Binder design against the thioredoxin-like fold domain-containing protein from Anaerovibrio

Target sequence: MQDFGDVEQLKALFAKFASPVRLKVRYDDSDLGQGIHSFIQDFCQLSDKLLWEAEEARGIPGIEIFREDGSPVGIVYHAVPGGHEFQSFLLALYNTAGPGQEVAPEVVEQAKAIGSRMKIQVMMTLSCNQCPEAVTAAQRLATLSDNVTAEIFDVIRFQDIIDKYKIKGVPCIVINDEHVTFGKKNINEMLALLQAAED

Starting minibinder: QKFDEDEDNYKLLGVVFEDGKKFYVYRNEDADPDDQDPRNVLVRVEDDGEPYYVPVIMVWYSGDNLTALVFDEGDVYELTVKLR

Here is the predicted structure of the unmutated complex.
Amino acid sequence: MQDFGDVEQLKALFAKFASPVRLKVRYDDSDLGQGIHSFIQDFCQLSDKLLWEAEEARGIPGIEIFREDGSPVGIVYHAVPGGHEFQSFLLALYNTAGPGQEVAPEVVEQAKAIGSRMKIQVMMTLSCNQCPEAVTAAQRLATLSDNVTAEIFDVIRFQDIIDKYKIKGVPCIVINDEHVTFGKKNINEMLALLQAAED
Amino acid sequence: QKFDEDEDNYKLLGVVFEDGKKFYVYRNEDADPDDQDPRNVLVRVEDDGEPYYVPVIMVWYSGDNLTALVFDEGDVYELTVKLR
């Protein structure tokens, strides 16, 4: 994944970022871990708005997104951003750096009203054209609420997740390790899932 | 360029005036209504010269709105139009 497309367009996007973003990479010797590490090394050279550090460590390889001041957004990619998800990853950075996607004021109010910790896991594949909407919805909510985290999994690399939730299609959304649903979700539908879980 | 399909399949959603330019935002009539693939959106710019198309970097949906980020002459523009 070394061809990021039109580099001049990407640099213009990063110049629009209101602040730098920080990317913390966890990697190991797995194909996923090595792919993530290589991707970040090349990707973050595109702009001084893209700050990064990497740690070789046990655990699930991933890219976690932080604000300039080091505070976590709660977005983690357990994937090498690519295919349909490269744009989802760019949106996550744009939403972190500011100004970010405009969303309806009602969505902002509902996201801020979430009072319980909510963990959204979105299982996707890079070839899934219906997955980006659910991914970007989860990520946007994580940027709007300190109680929401969004973890994105390239599910074909995680047979244990496939087995655990008996996944037969993507996108698959899991709330708080319990509430499993399938199919694309927009941001309002994602909010509804969180509200139902908050009962 | 970023066009995979004939222009005839695209419907004008709206016009955004910004920075002395008119941005005409079109959407592929055959695309899934909430598909965020930027290839489903075309943006034509009109300023002082001949009209031209600009690359669409990203597209997303919020309520009844579509927003496109486009690249023109070193700048990025955020264009929001109504879907209906």
């Amino acid at each position: 994944m070394q061809d990021f497309g039109d580099v001049e367009q990407l640099k213009a996007l990063f110049a629009k970022f209101a602040s730098p973003v920080r990317l913390k990479v966890r990697y190991d010797d797995s194909d996923l871990g090595q792919g993530i590490h290589s991707f970040i090394q090349d990707f973050c050279q595109l702009s001084d708005k893209l700050l990064w550090e990497a740690e070789e460590a046990r655990g699930i390889p991933g890219i976690e997104i932080f604000r300039e001041d080091g505070s976590p957004v709660g977005i983690v990619y357990h994937a090498v951003p690519g295919g349909h998800e490269f744009q989802s990853f760019l949106l996550a950075l744009y939403n972190t750096a500011g100004p970010g996607q405009e969303v309806a004021p009602e969505v902002v109010e509902q996201a801020k009203a979430i009072g319980s910790r909510m963990k959204i896991q979105v299982m996707m594949t890079l070839s899934c054209n219906q997955c980006p909407e659910a991914v970007t919805a989860a990520q946007r909510l994580a940027t709007l609420s300190d109680n929401v985290t969004a973890e994105i999994f390239d599910v074909i690399r995680f047979q244990d997740i496939i087995d655990k939730y008996k996944i037969k299609g993507v996108p698959c959304i899991v709330i708080n390790d319990e509430h499993v649903t399938f199919g694309k979700k927009n941001i309002n539908e994602m909010l509804a899932l969180l509200q139902a879980a908050e009962d | 360029q970023k066009f995979d399909e004939d222009e005839d399949n695209y419907k004008l959603l709206g016009v955004v005036f910004e920075d002395g330019k008119k941005f005409y935002v079109y959407r592929n009539e055959d695309a899934d209504p909430d598909d965020q693939d930027p290839r489903n959106v075309l943006v034509r710019v009109e300023d002082d010269g001949e009209p031209y198309y600009v690359p669409v970097i990203m597209v997303w949906y919020s309520g009844d709105n579509l927003t496109a980020l486009v690249f023109d002459e070193g700048d990025v523009y955020e264009l929001t139009v109504k879907l209906r």

All structures and binding effects described here were predicted by computation, and none was measured.

1. The first mutant, D34Q+V76R+E78R, was predicted to bind worse than the starting design, which remained the reference. In the starting binder, D34 lay near the like-charged target E133, V76 rested against target A12 and K16, and E78 hydrogen-bonded to target Y94. The mutant could not be placed reliably, so its contacts were unknown. Arginines near target K16 may have been repelled, outweighing any relief from removing the charge of D34.

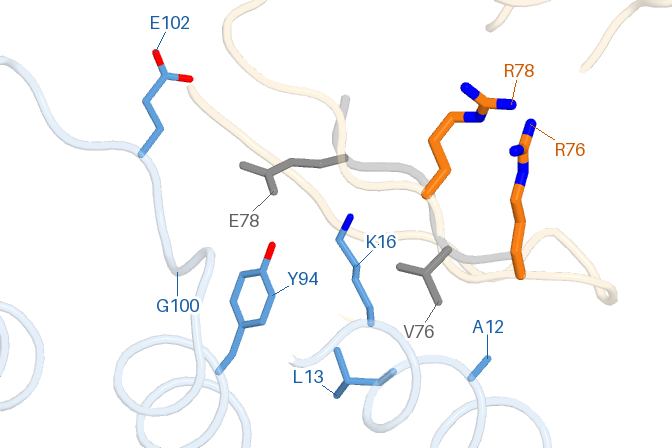
V76R and E78R overlaid on the reference pose near target A12, K16 and Y94, with old side chains gray, new ones orange and target residues blue. The close-ups each come from a single predicted structure, whose polar contacts are dashed; the text goes by what most predictions agree on, which may be fewer bonds.

2. With M58L, computed binding went up sharply, and this mutant became the reference. On binder strand 4, M58 had contacted a hydrophobic patch formed by L13, L90 and L91 of the target's helices. Leucine kept those contacts and added target Q87. Its branched, less flexible side chain probably fitted the patch more snugly and gave up less freedom on burial.

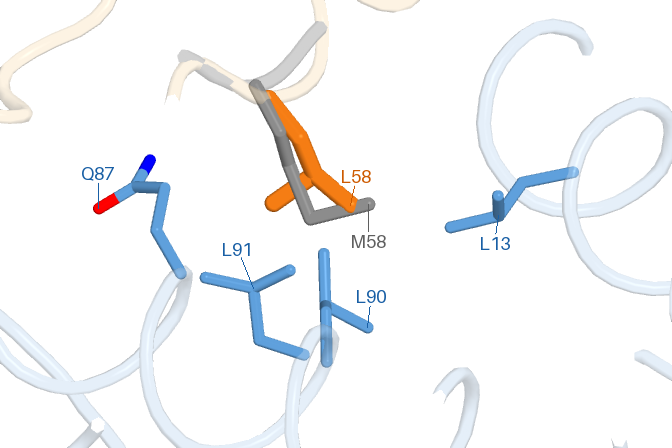
M58L among target L13, Q87, L90 and L91.

3. P55N+I57H+L69S was far less likely to bind, by the model, and was discarded. In the reference, loop residue P55 touched target Q9, I57 on strand 4 met target Q9 and L13, and L69 on strand 5 lay against target Y94. No trustworthy arrangement emerged for the mutant. Making these nonpolar side chains polar probably eroded the hydrophobic face, although no single replacement could be blamed.

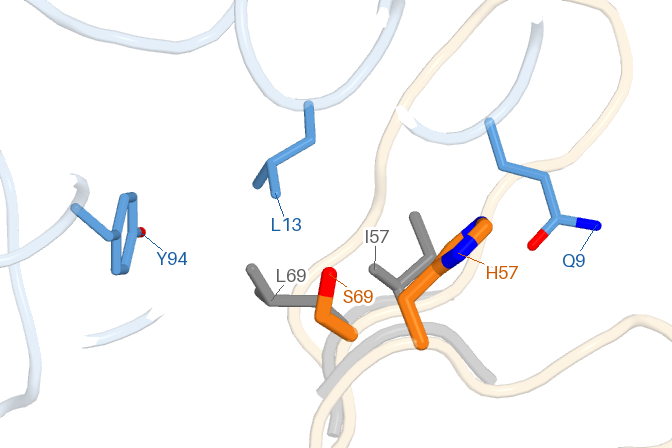
I57H and L69S overlaid on the reference pose, with target Q9, L13 and Y94.

4. R39N+S62H+E78Y was predicted to destabilize the complex greatly, so the reference stood. Binder R39 had made no lasting contact, S62 had only grazed the target loop from E102 to A104, and E78 on strand 6 had hydrogen-bonded to target Y94. Losing that bond or crowding the loop with larger rings could have hurt, but the mutant's position was too uncertain to tell.

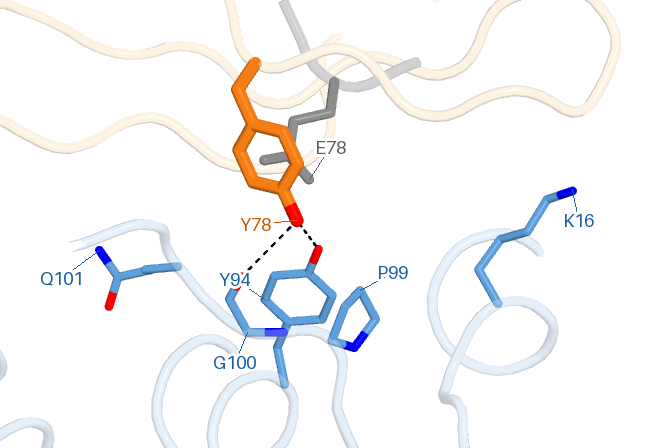
E78Y with target K16, Y94, P99, G100 and Q101.

5. V76W left computed binding about the same and was not kept. Like valine, tryptophan at this strand 6 site lay against target A12 and K16, but the binder shifted. Its loop residues D32, D35 and Q36 gained contacts with target N129, H84 and Q87, respectively, while L58 left target Q87 and F71 left target E8 and Q9. These gains and losses may have cancelled out.

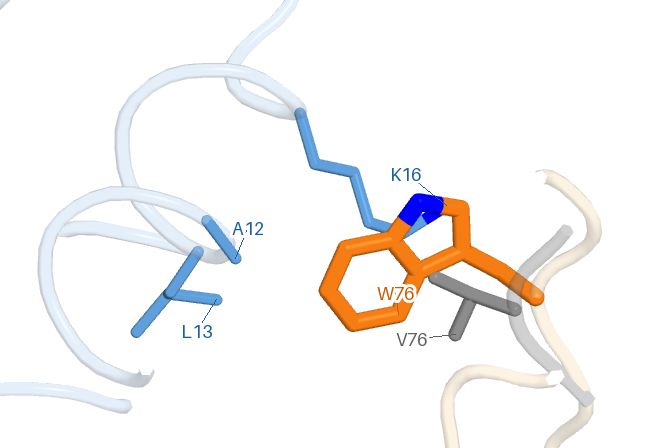
V76W beside target A12, L13 and K16, with the old binder overlaid on the new pose.

6. V59M made no appreciable difference to predicted binding, and valine stayed. V59 on strand 4 had only brushed target L91, and methionine found no consistent partner. Neighboring side chains on a strand point to opposite faces, so this one probably pointed away from the patch that binder L58 occupied.

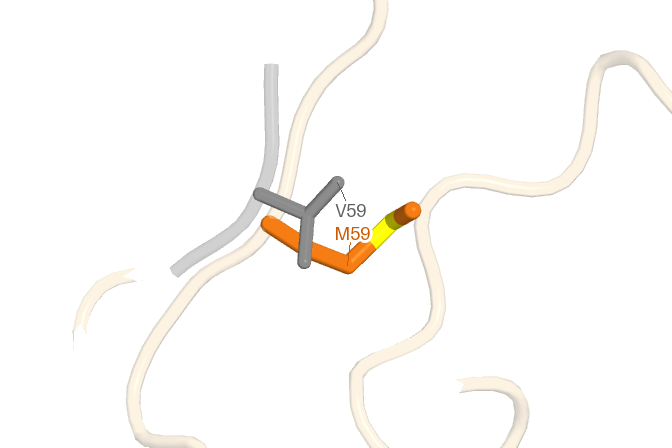
V59M, with no target residue near enough to be drawn.

7. The Q36I mutant was predicted to bind about as well as the reference and was set aside. In a binder loop, Q36 had hydrogen-bonded to target T136, whereas isoleucine packed against target P132 and T136. Nonpolar contact apparently made up for the lost bond.

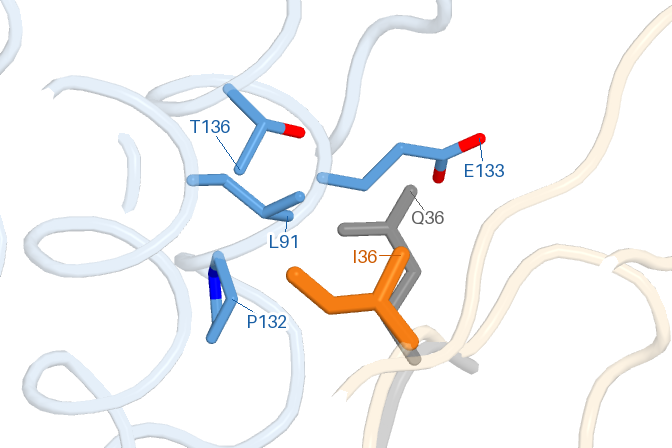
Q36I with target L91, P132, E133 and T136.

8. With Q36L, computed binding held level, and the reference was unchanged. Leucine likewise exchanged the hydrogen bond for contact with target P132 and T136, suggesting that the branching of an aliphatic side chain mattered little here.

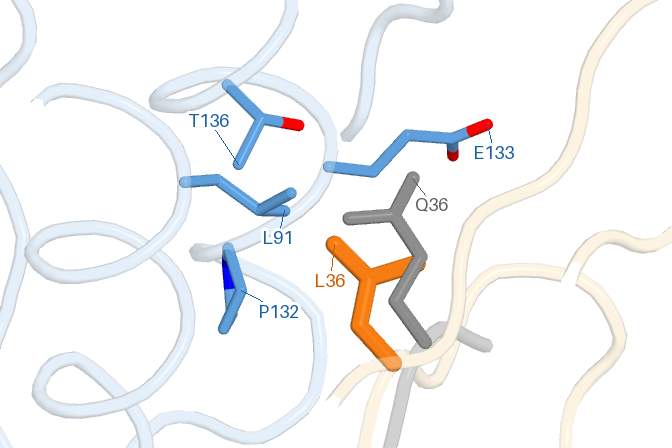
Q36L with target L91, P132, E133 and T136.

9. Q36Y+D47E+L58M was predicted to bind far worse and was dropped. It removed the glutamine that bonded to target T136 and the leucine seated on target L13, Q87, L90 and L91, while binder D47 had no regular contact. The new contacts could not be assigned. Given mutant 2, the return to methionine was a likely cause, though the bulky tyrosine may have contributed.

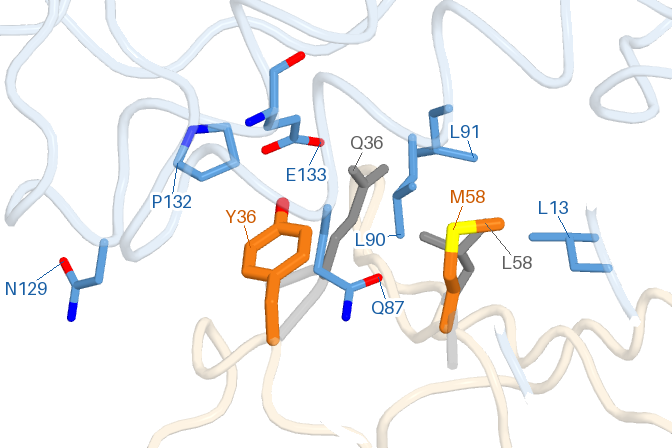
L58M and Q36Y with target L13, Q87, L90, L91, P132 and E133.

10. D32E+D34G+Q36L was predicted to stabilize the complex, and all three loop replacements joined M58L in the reference. Binder D32 had been hydrogen-bonded to target Q130, and E32 preserved that bond. D34 had pressed against the negatively charged target E133, which G34 hardly touched, and L36 again met target P132 and T136. Since Q36L alone had been neutral, relief of charge repulsion was a plausible explanation, although the longer E32 or a combined effect could not be excluded.

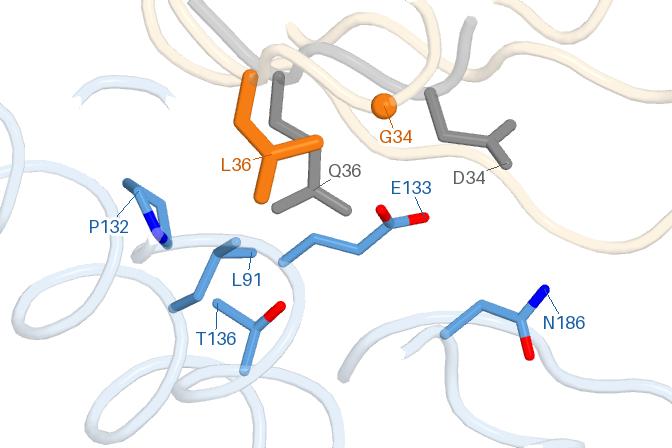
Q36L and D34G with target P132, E133, T136 and N186.

11. D35E+P38I+S62I was more likely to bind, by the model, and became the reference. In the binder loop, D35 had scarcely reached target N129, but the longer E35 lay against it and hydrogen-bonded to target N129 and Q130. On strand 4, I62 turned serine's glancing contact into packing against target Q101 and V103. I38 largely lost proline's contact with target Q87, while L36 left target T136 and gained target Q87 and S88. Both the new hydrogen bonds and the nonpolar packing could have helped, but their shares were not separated.

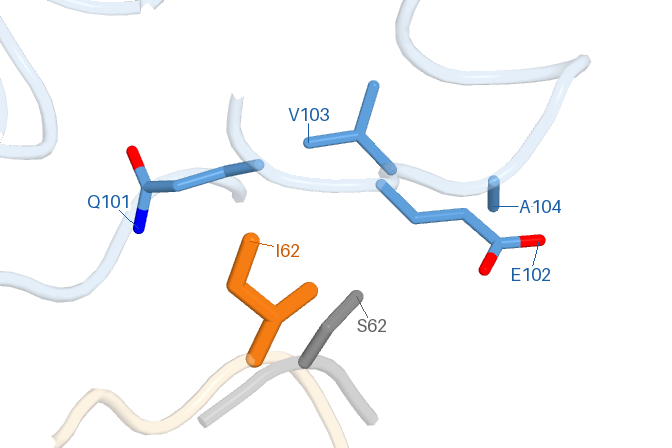
S62I beside target Q101, E102, V103 and A104.

12. For L36F+I62T+L69R, computed binding fell steeply, and the reference was retained. Binder L36 had contacted target Q87, S88 and P132, I62 had met target Q101 and V103, and L69 had leaned on target Y94. The mutant had no dependable docked position. A bulkier ring, a smaller polar group and a new charge could each have disturbed a site previously filled by an aliphatic side chain.

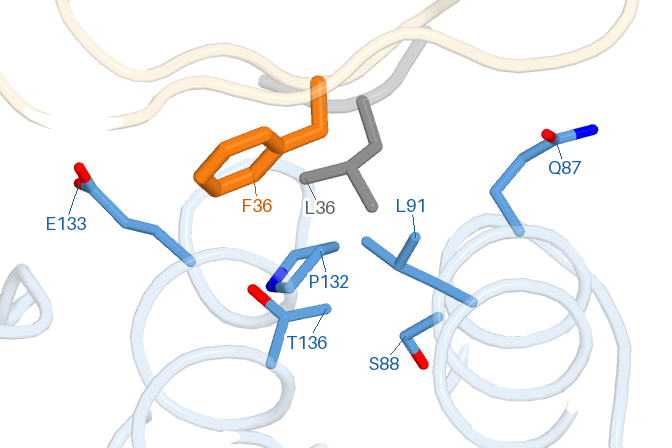
L36F overlaid on the reference pose near target Q87, S88, P132 and T136.

13. F71Y+E73K+R84Q was about as likely to bind as the reference, by the model, and was not adopted. On strand 5, tyrosine kept phenylalanine's contacts with target Q9 and A12, suggesting room for the hydroxyl. Binder loop positions 73 and 84 had no persistent target contact before or after. Binder L36 lost its contact with target S88 at no evident net cost.

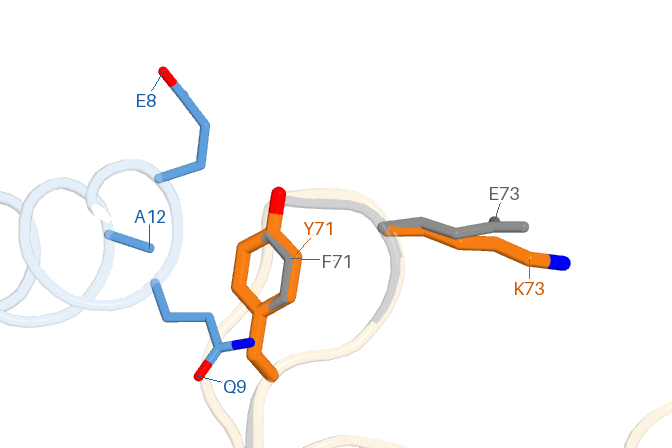
F71Y and E73K with target E8, Q9 and A12.

14. L58F was predicted to destabilize the complex severely, so leucine stayed. L58 by then touched target L13, Q87 and L90, and phenylalanine extended this to target L91 and Y94, while binder I62 gained target E102. However, the binder loop lost the hydrogen bonds from the P33 backbone to target K184 and from E35 to target N129, along with the contact of L36 with target Q87. The larger ring probably wedged the binder out of its fit, so that more local contact came at the loop's expense.

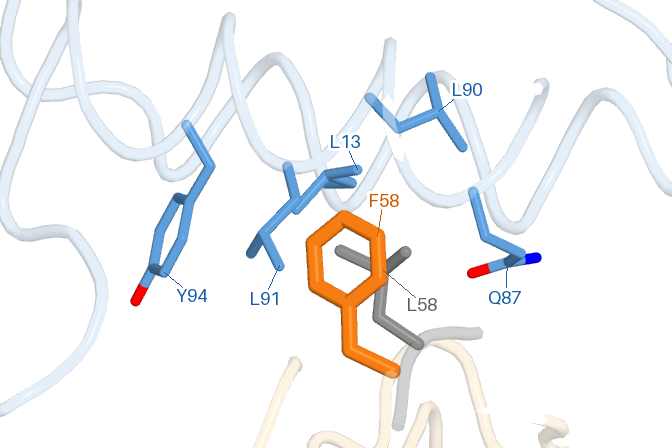
L58F among target L13, Q87, L90, L91 and Y94.

15. With E32Q+I62H+F71M, computed binding went down, and the mutant was rejected. Q32 lost the hydrogen bond to target Q130, and H62 only skimmed target E102 and V103 where isoleucine had packed against target Q101 and V103. M71 still met target Q9 and A12, while binder L36 moved from target Q87 and S88 to T136. The contacts pointed toward positions 32 and 62, but neither was tested alone.

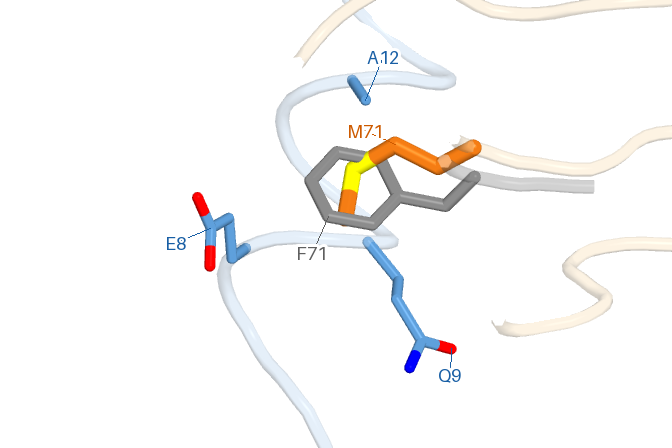
F71M with target E8, Q9 and A12.

The best design overall was mutant 11, which carried D32E+D34G+D35E+Q36L+P38I+M58L+S62I relative to the start. It was predicted to bind far better than the starting design, with a confidently modelled interface.

Final sequence: QKFDEDEDNYKLLGVVFEDGKKFYVYRNEDAEPGELDIRNVLVRVEDDGEPYYVPVILVWYIGDNLTALVFDEGDVYELTVKLR

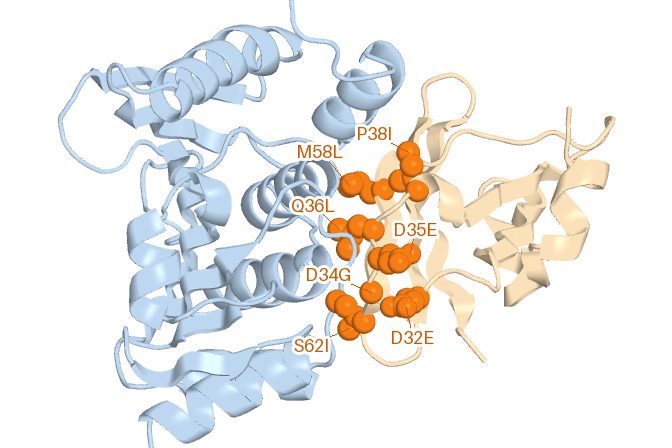
The whole final complex, with the target pale blue, the binder pale orange and side chains that differ from the start as orange spheres.

Taken together, the predictions favored a nonpolar sheet face against the target's helices. The clearest preference was for leucine at binder position 58, against target L13, Q87 and L90. Around it, P55 and I57 covered target Q9, the untested W60 met target L91, Y94 and Q101, and L69 and E78 supplied packing and a hydrogen bond to target Y94. Position 71 accepted phenylalanine or tyrosine, and position 76 valine or tryptophan. On the evidence of combined replacements, the predictions also favored isoleucine at 62 against target Q101 and V103, glutamates at 32 and 35 reaching the target's N129 and Q130 loop, and glycine at 34, with leucine fitting at 36.

The predictions argued most directly against methionine or phenylalanine at 58. Less certainly, because these changes came in groups, they disfavored an acid beside target E133, arginines near target K16, aromatic rings at 36, loss of the glutamate at 78, and polar side chains at 55, 57, 62 and 69.